Client: The target is a DUF1573 domain-containing protein, with this sequence: MKQFFAACALMLGIVSMSVAQEVVTGPSISLDKDVHDYGTIQQGANGACEFTVTNSGTEPLIISRCKGSCGCTVPQCEKSPIAPGNTSAITVKYDTKRIGPINKSVTITSNASNEPTKVIRIKGKVEASDLGNSGGIPVKQPAAGAPTTGKQ

The starting minibinder is: GYEYYYDDGDITLYVVERNGVVYVYFDYPGLSIDVRFESNGEIYARVLAIEDYKYVEVYLDEYDYVNVKPDSKKIKKIKIYLEDGVVYVEIEEN

Consultant: All the structures and outcomes here are computed predictions, untested by experiment.

Client: The first candidate carries the binder edits D27A+L31R. How does it fare?

Consultant: It is far less likely to bind, by the model, and has no reliable placement on the target. In the starting design, D27 on strand 3 rests against target C70 and forms salt bridges with target R98 and K104. Alanine removes that charge, while L31R adds a positive one near target C70 and G71. Either could be responsible. The start remains our reference, the best design so far.

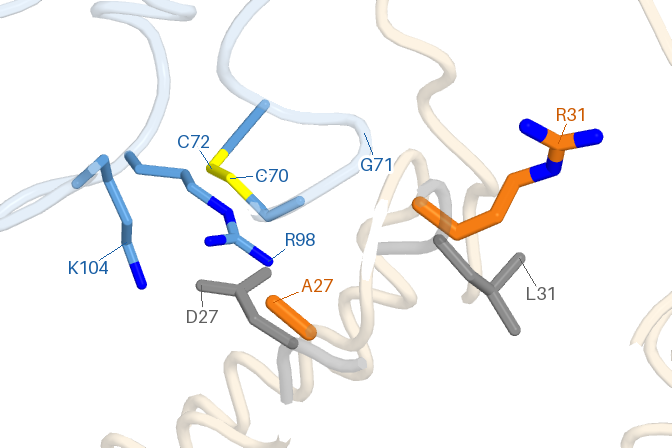
D27A+L31R, overlaid on the reference pose near target C70, G71, C72, R98 and K104, with old side chains gray, new ones orange and target residues blue. Throughout, dashed lines are the polar contacts of just the one model drawn; a bond that most other predictions lack is treated as absent in the text.

Client: What about V16K+G30M+N40Q?

Consultant: These edits are predicted to weaken binding greatly, leaving no dependable pose. V16K puts a charge where valine meets the hydrophobic target I99. G30M adds bulk to a loop that skims target K67 through G71, and N40 has no lasting contact. The first two are plausible culprits, though neither is isolated.

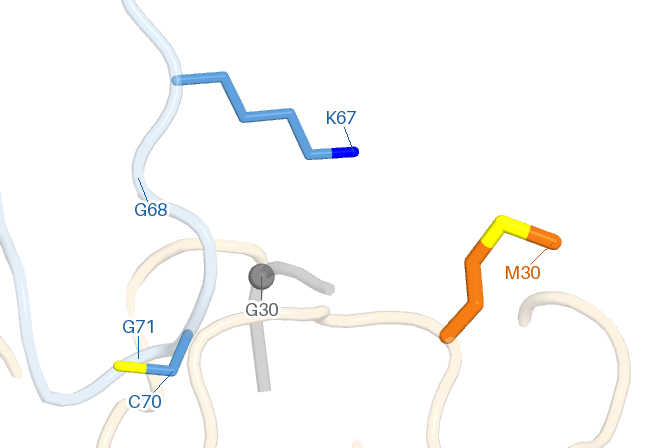
G30M, overlaid on the reference pose beside target K67, G68, C70 and G71.

Client: And T12E+I43V+E62D?

Consultant: This candidate is more likely to bind, by the model, and becomes the reference. On strand 2, T12E turns a hydrogen bond with target K104 into a salt bridge. I43V gives up packing and backbone hydrogen bonds with target V139 and K140, while position 62 stays off the interface. As the binder shifts, its Y23 replaces Y14 against target I99, and its Y5 leaves target P101. The new charge pair may outweigh the losses, but the credit belongs to the set.

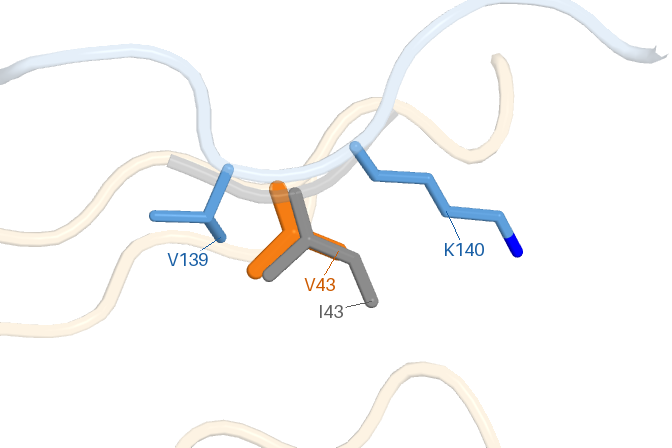
I43V with target V139 and K140.

Client: What does R18K+D27N+I50G do?

Consultant: It is predicted to weaken binding sharply, and the pose becomes uncertain. Asparagine is about the size of D27 but neutral, so it cannot form the salt bridges to target R98 and K104. Changing R18, which lies against target A128, and I50, which grazes target G71, may also contribute.

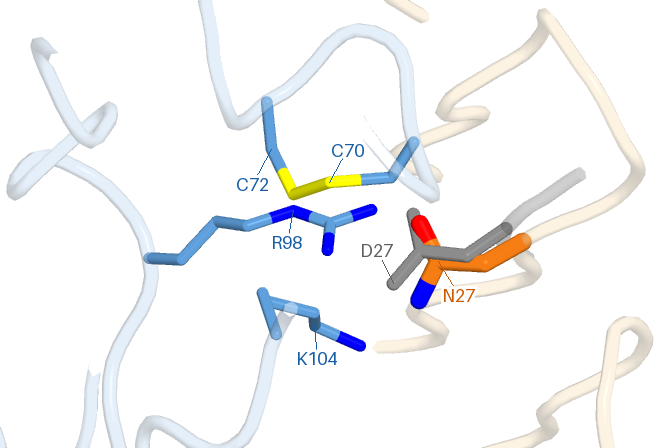
D27N, overlaid on the reference pose among target C70, C72, R98 and K104.

Client: How about F26Y alone?

Consultant: The model makes it less likely to bind. Either ring on strand 3 only brushes target R98, so the contacts offer no explanation. The added hydroxyl may disturb the binder's own packing, which could account for a shift in pose.

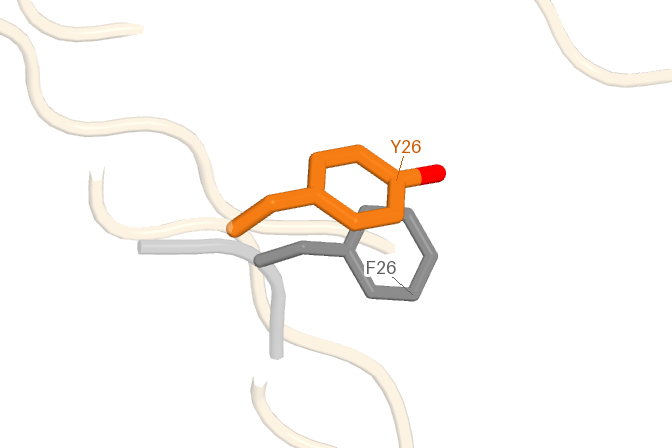
F26Y, with no target residue close enough to show.

Client: And S32T?

Consultant: That edit is predicted to weaken binding. S32 on strand 4 hydrogen-bonds to the backbone of target G71 and C72. Threonine keeps the bond and packing with G71 but loses C72, and the binder adopts a different pose. Its extra methyl group probably fits poorly so close to the target loop.

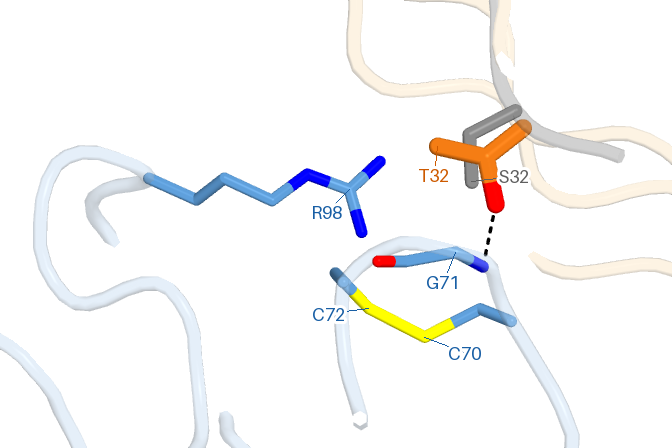
S32T near target C70, G71, C72 and R98, with the old binder overlaid on the new pose.

Client: What happens with E3T+D27N?

Consultant: Binding is far less likely, by the model, with no trustworthy pose. E3 on strand 1 has only a glancing contact with target P101, whereas D27N again removes the charge paired with target R98 and K104. Each candidate lacking D27 fares very badly, which suggests the acid matters, although it never changes alone.

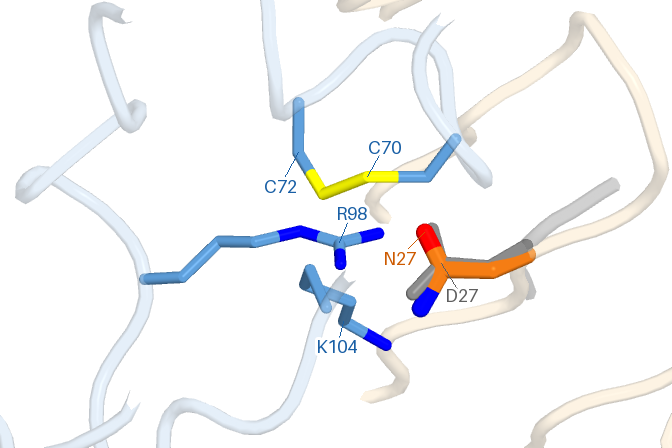
D27N on the reference pose, with target C70, C72, R98 and K104.

Client: How does V22T+I50D compare?

Consultant: The pair is predicted to strengthen binding, and both edits enter the reference. Loop residue I50 hardly reaches target G71, but aspartate there forms a salt bridge with target K67. It joins binder D52 at this basic patch, a likely reason for the gain. V22T makes no stable contact, though an indirect effect is possible. The pose shifts, and binder R18 leaves target A128.

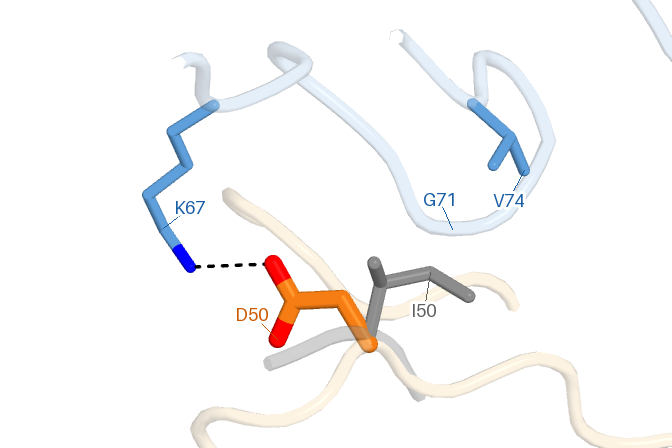
I50D with target K67, G71 and V74.

Client: What about G30D+S39D?

Consultant: By the model, this candidate is much less likely to bind. In the current reference, G30 makes a backbone hydrogen bond with target G68. Aspartate trades that for a salt bridge to target K67, while position 39 remains out of contact. The binder moves, bringing its L48 against target C72 and breaking the hydrogen bond from its Y25 to the backbone of target I99. As with the G30M candidate, a side chain may prevent the close approach that glycine allows.

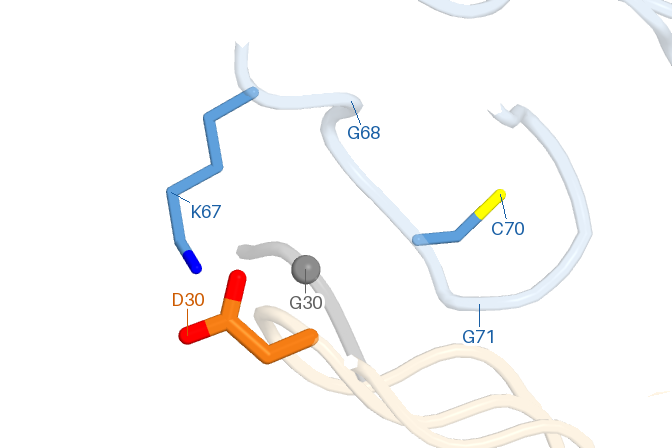
G30D beside target K67, G68, C70 and G71.

Client: And D34W+N40Q+V43M?

Consultant: They are predicted to weaken binding severely, and no convincing pose emerges. D34 on strand 4 sits near the like-charged target D95, but it also lies against target R98 and forms a salt bridge with it. Tryptophan removes both repulsion and attraction and adds considerable bulk. V43M lengthens a side chain skirting target P138 through K140, and N40 has no regular partner. I suspect D34W most, but the effects cannot be separated.

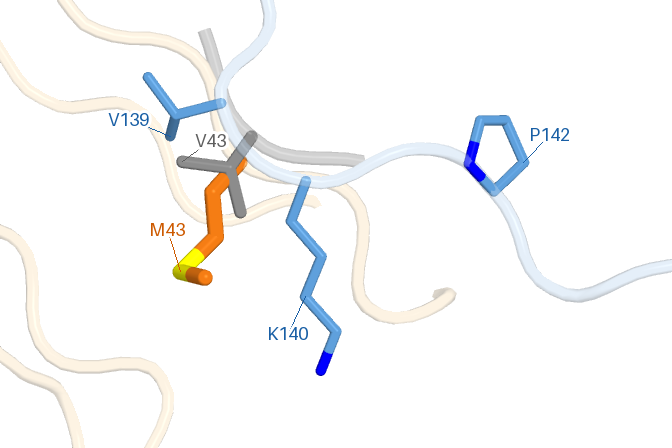
V43M near target V139, K140 and P142.

Client: What does K54D do?

Consultant: It makes binding less likely, by the model. Neither residue at this loop position holds onto the target, yet the pose shifts. Binder D7 gains a hydrogen bond to target N103, while binder Y25 and G30 lose theirs to target I99 and G68. The charge reversal presumably acts indirectly.

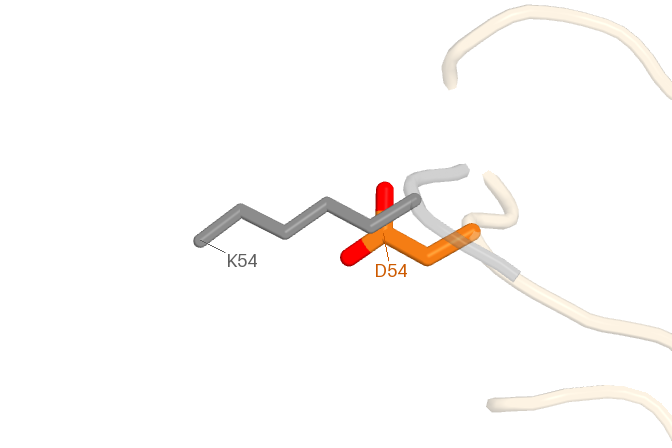
K54D, with no target residue near enough to draw.

Client: How about V86Y?

Consultant: This is predicted to weaken binding. Position 86 on strand 9 has no persistent target contact before or after. The binder shifts and its Y25 loses the hydrogen bond to target I99, but why the larger ring has that effect is unclear.

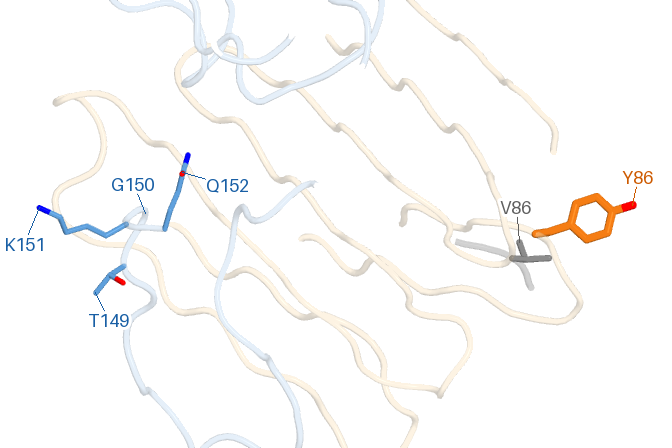
V86Y with target T149, G150, K151 and Q152.

Client: And P29T?

Consultant: The candidate is less likely to bind, by the model. P29 lightly touches target K67 through C70, while threonine grazes only S69. Neighboring binder G30 switches its backbone hydrogen bond from target G68 to G71, and binder Y25 loses its bond to target I99. Proline's rigidity may hold this loop in a useful shape.

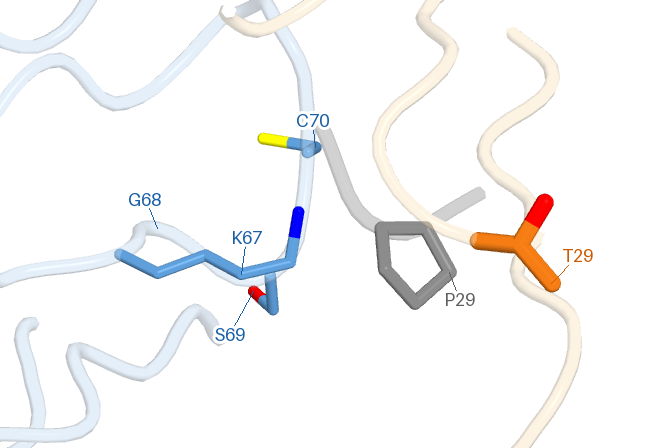
P29T alongside target K67, G68, S69 and C70.

Client: What comes of L13G+E38L?

Consultant: Together they are predicted to weaken binding substantially. Neither position engages the target steadily, but the pose moves and binder G30 loses its bond to target G68. Glycine tends to destabilize sheets, so L13G may loosen strand 2, which carries several interface residues. Losing a charge on strand 4 through E38L could matter too.

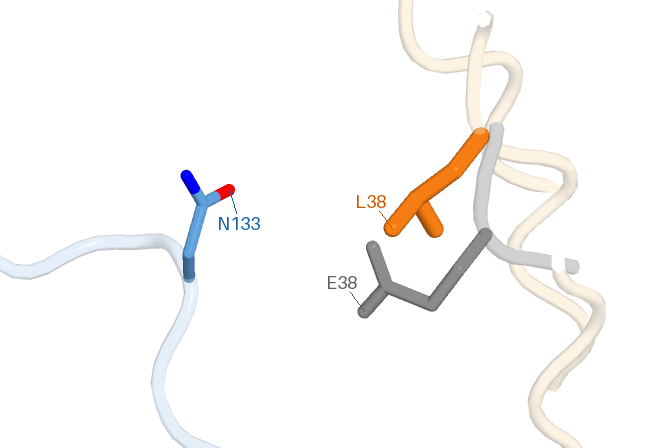
E38L near target N133.

Client: What about G85N?

Consultant: The model rates it less likely to bind. This loop position makes no consistent contact with either residue, yet the binder shifts, and its Y25 and G30 lose their hydrogen bonds to target I99 and G68. Perhaps the turn benefits from glycine's backbone freedom.

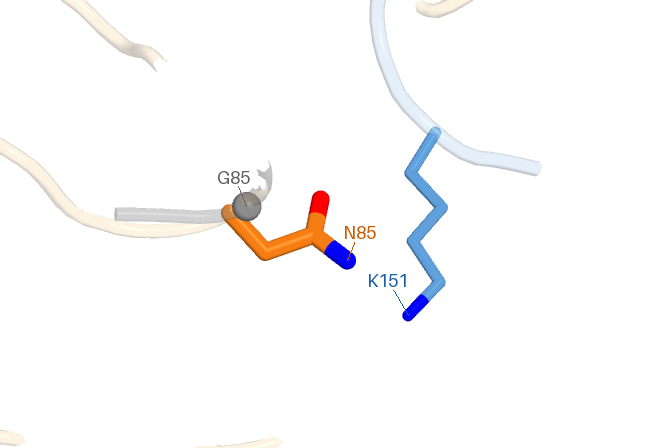
G85N near target K151, with the old binder overlaid on the new pose.

Client: And L82K?

Consultant: It is predicted to strengthen binding and is kept in the reference. Neither leucine nor lysine at this strand 8 position has a lasting target contact. The pose adjusts and binder R18 returns to target A128, though an earlier candidate improves while losing that contact, so it is at most a partial explanation.

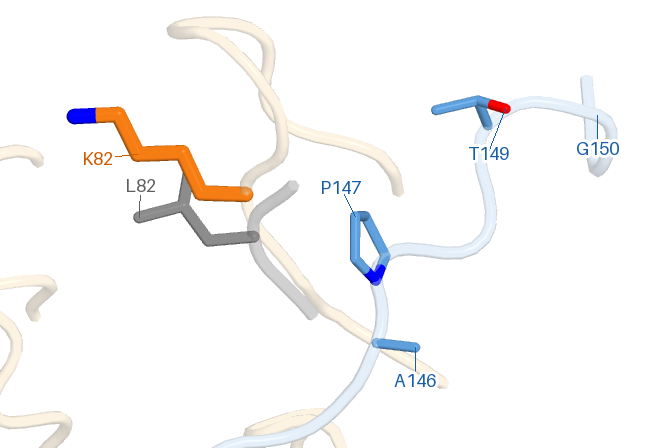
L82K with target A146, P147, T149 and G150.

Client: Which design is best overall?

Consultant: The one carrying T12E+V22T+I43V+I50D+E62D+L82K. By the model, it is far more likely to bind than the start, and its interface is predicted with confidence. Its sequence is: GYEYYYDDGDIELYVVERNGVTYVYFDYPGLSIDVRFESNGEVYARVLADEDYKYVEVYLDDYDYVNVKPDSKKIKKIKIYKEDGVVYVEIEEN

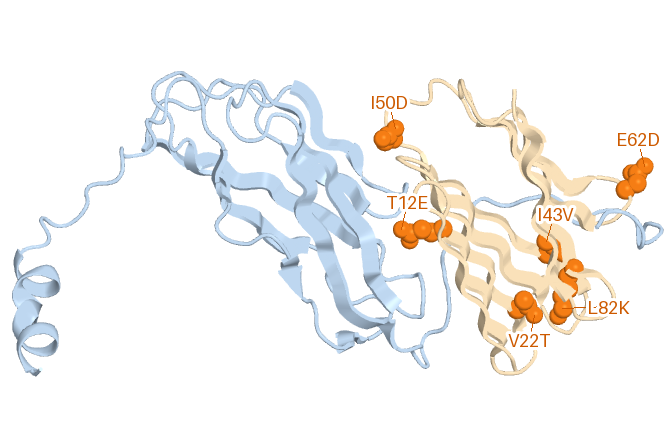
The final complex, with the target pale blue, the binder pale orange and side chains that differ from the start as orange spheres.

Client: So what does this target want from a binder?

Consultant: The predictions favor acids facing its basic residues: binder D27 with target R98 and K104, E12 with target K104, D34 with target R98, D50 with target K67, and D52 with target R65 and K67. Binder R46 supplies the opposite pairing, with target D95. They also favor aromatic and hydrophobic side chains at binder Y14, V16, Y23 and Y25, covering target I99 through P101, with Y25 hydrogen-bonded to the backbone there.

Along the target loop from G68 to C72, close backbone contact appears best served by the binder's rigid P29, minimal G30 and small, polar S32. Farther along the target, binder A45 bonds to the I137 backbone, and binder L60 rests on V139 and K140.

The predictions argue against neutralizing D27, adding bulk at binder positions 30, 32 or 34, or charging position 16, though only S32T among these is seen alone. A new salt bridge need not help when backbone hydrogen bonds are lost with it, and even edits away from the interface deserve a check that Y25 and G30 keep their partners.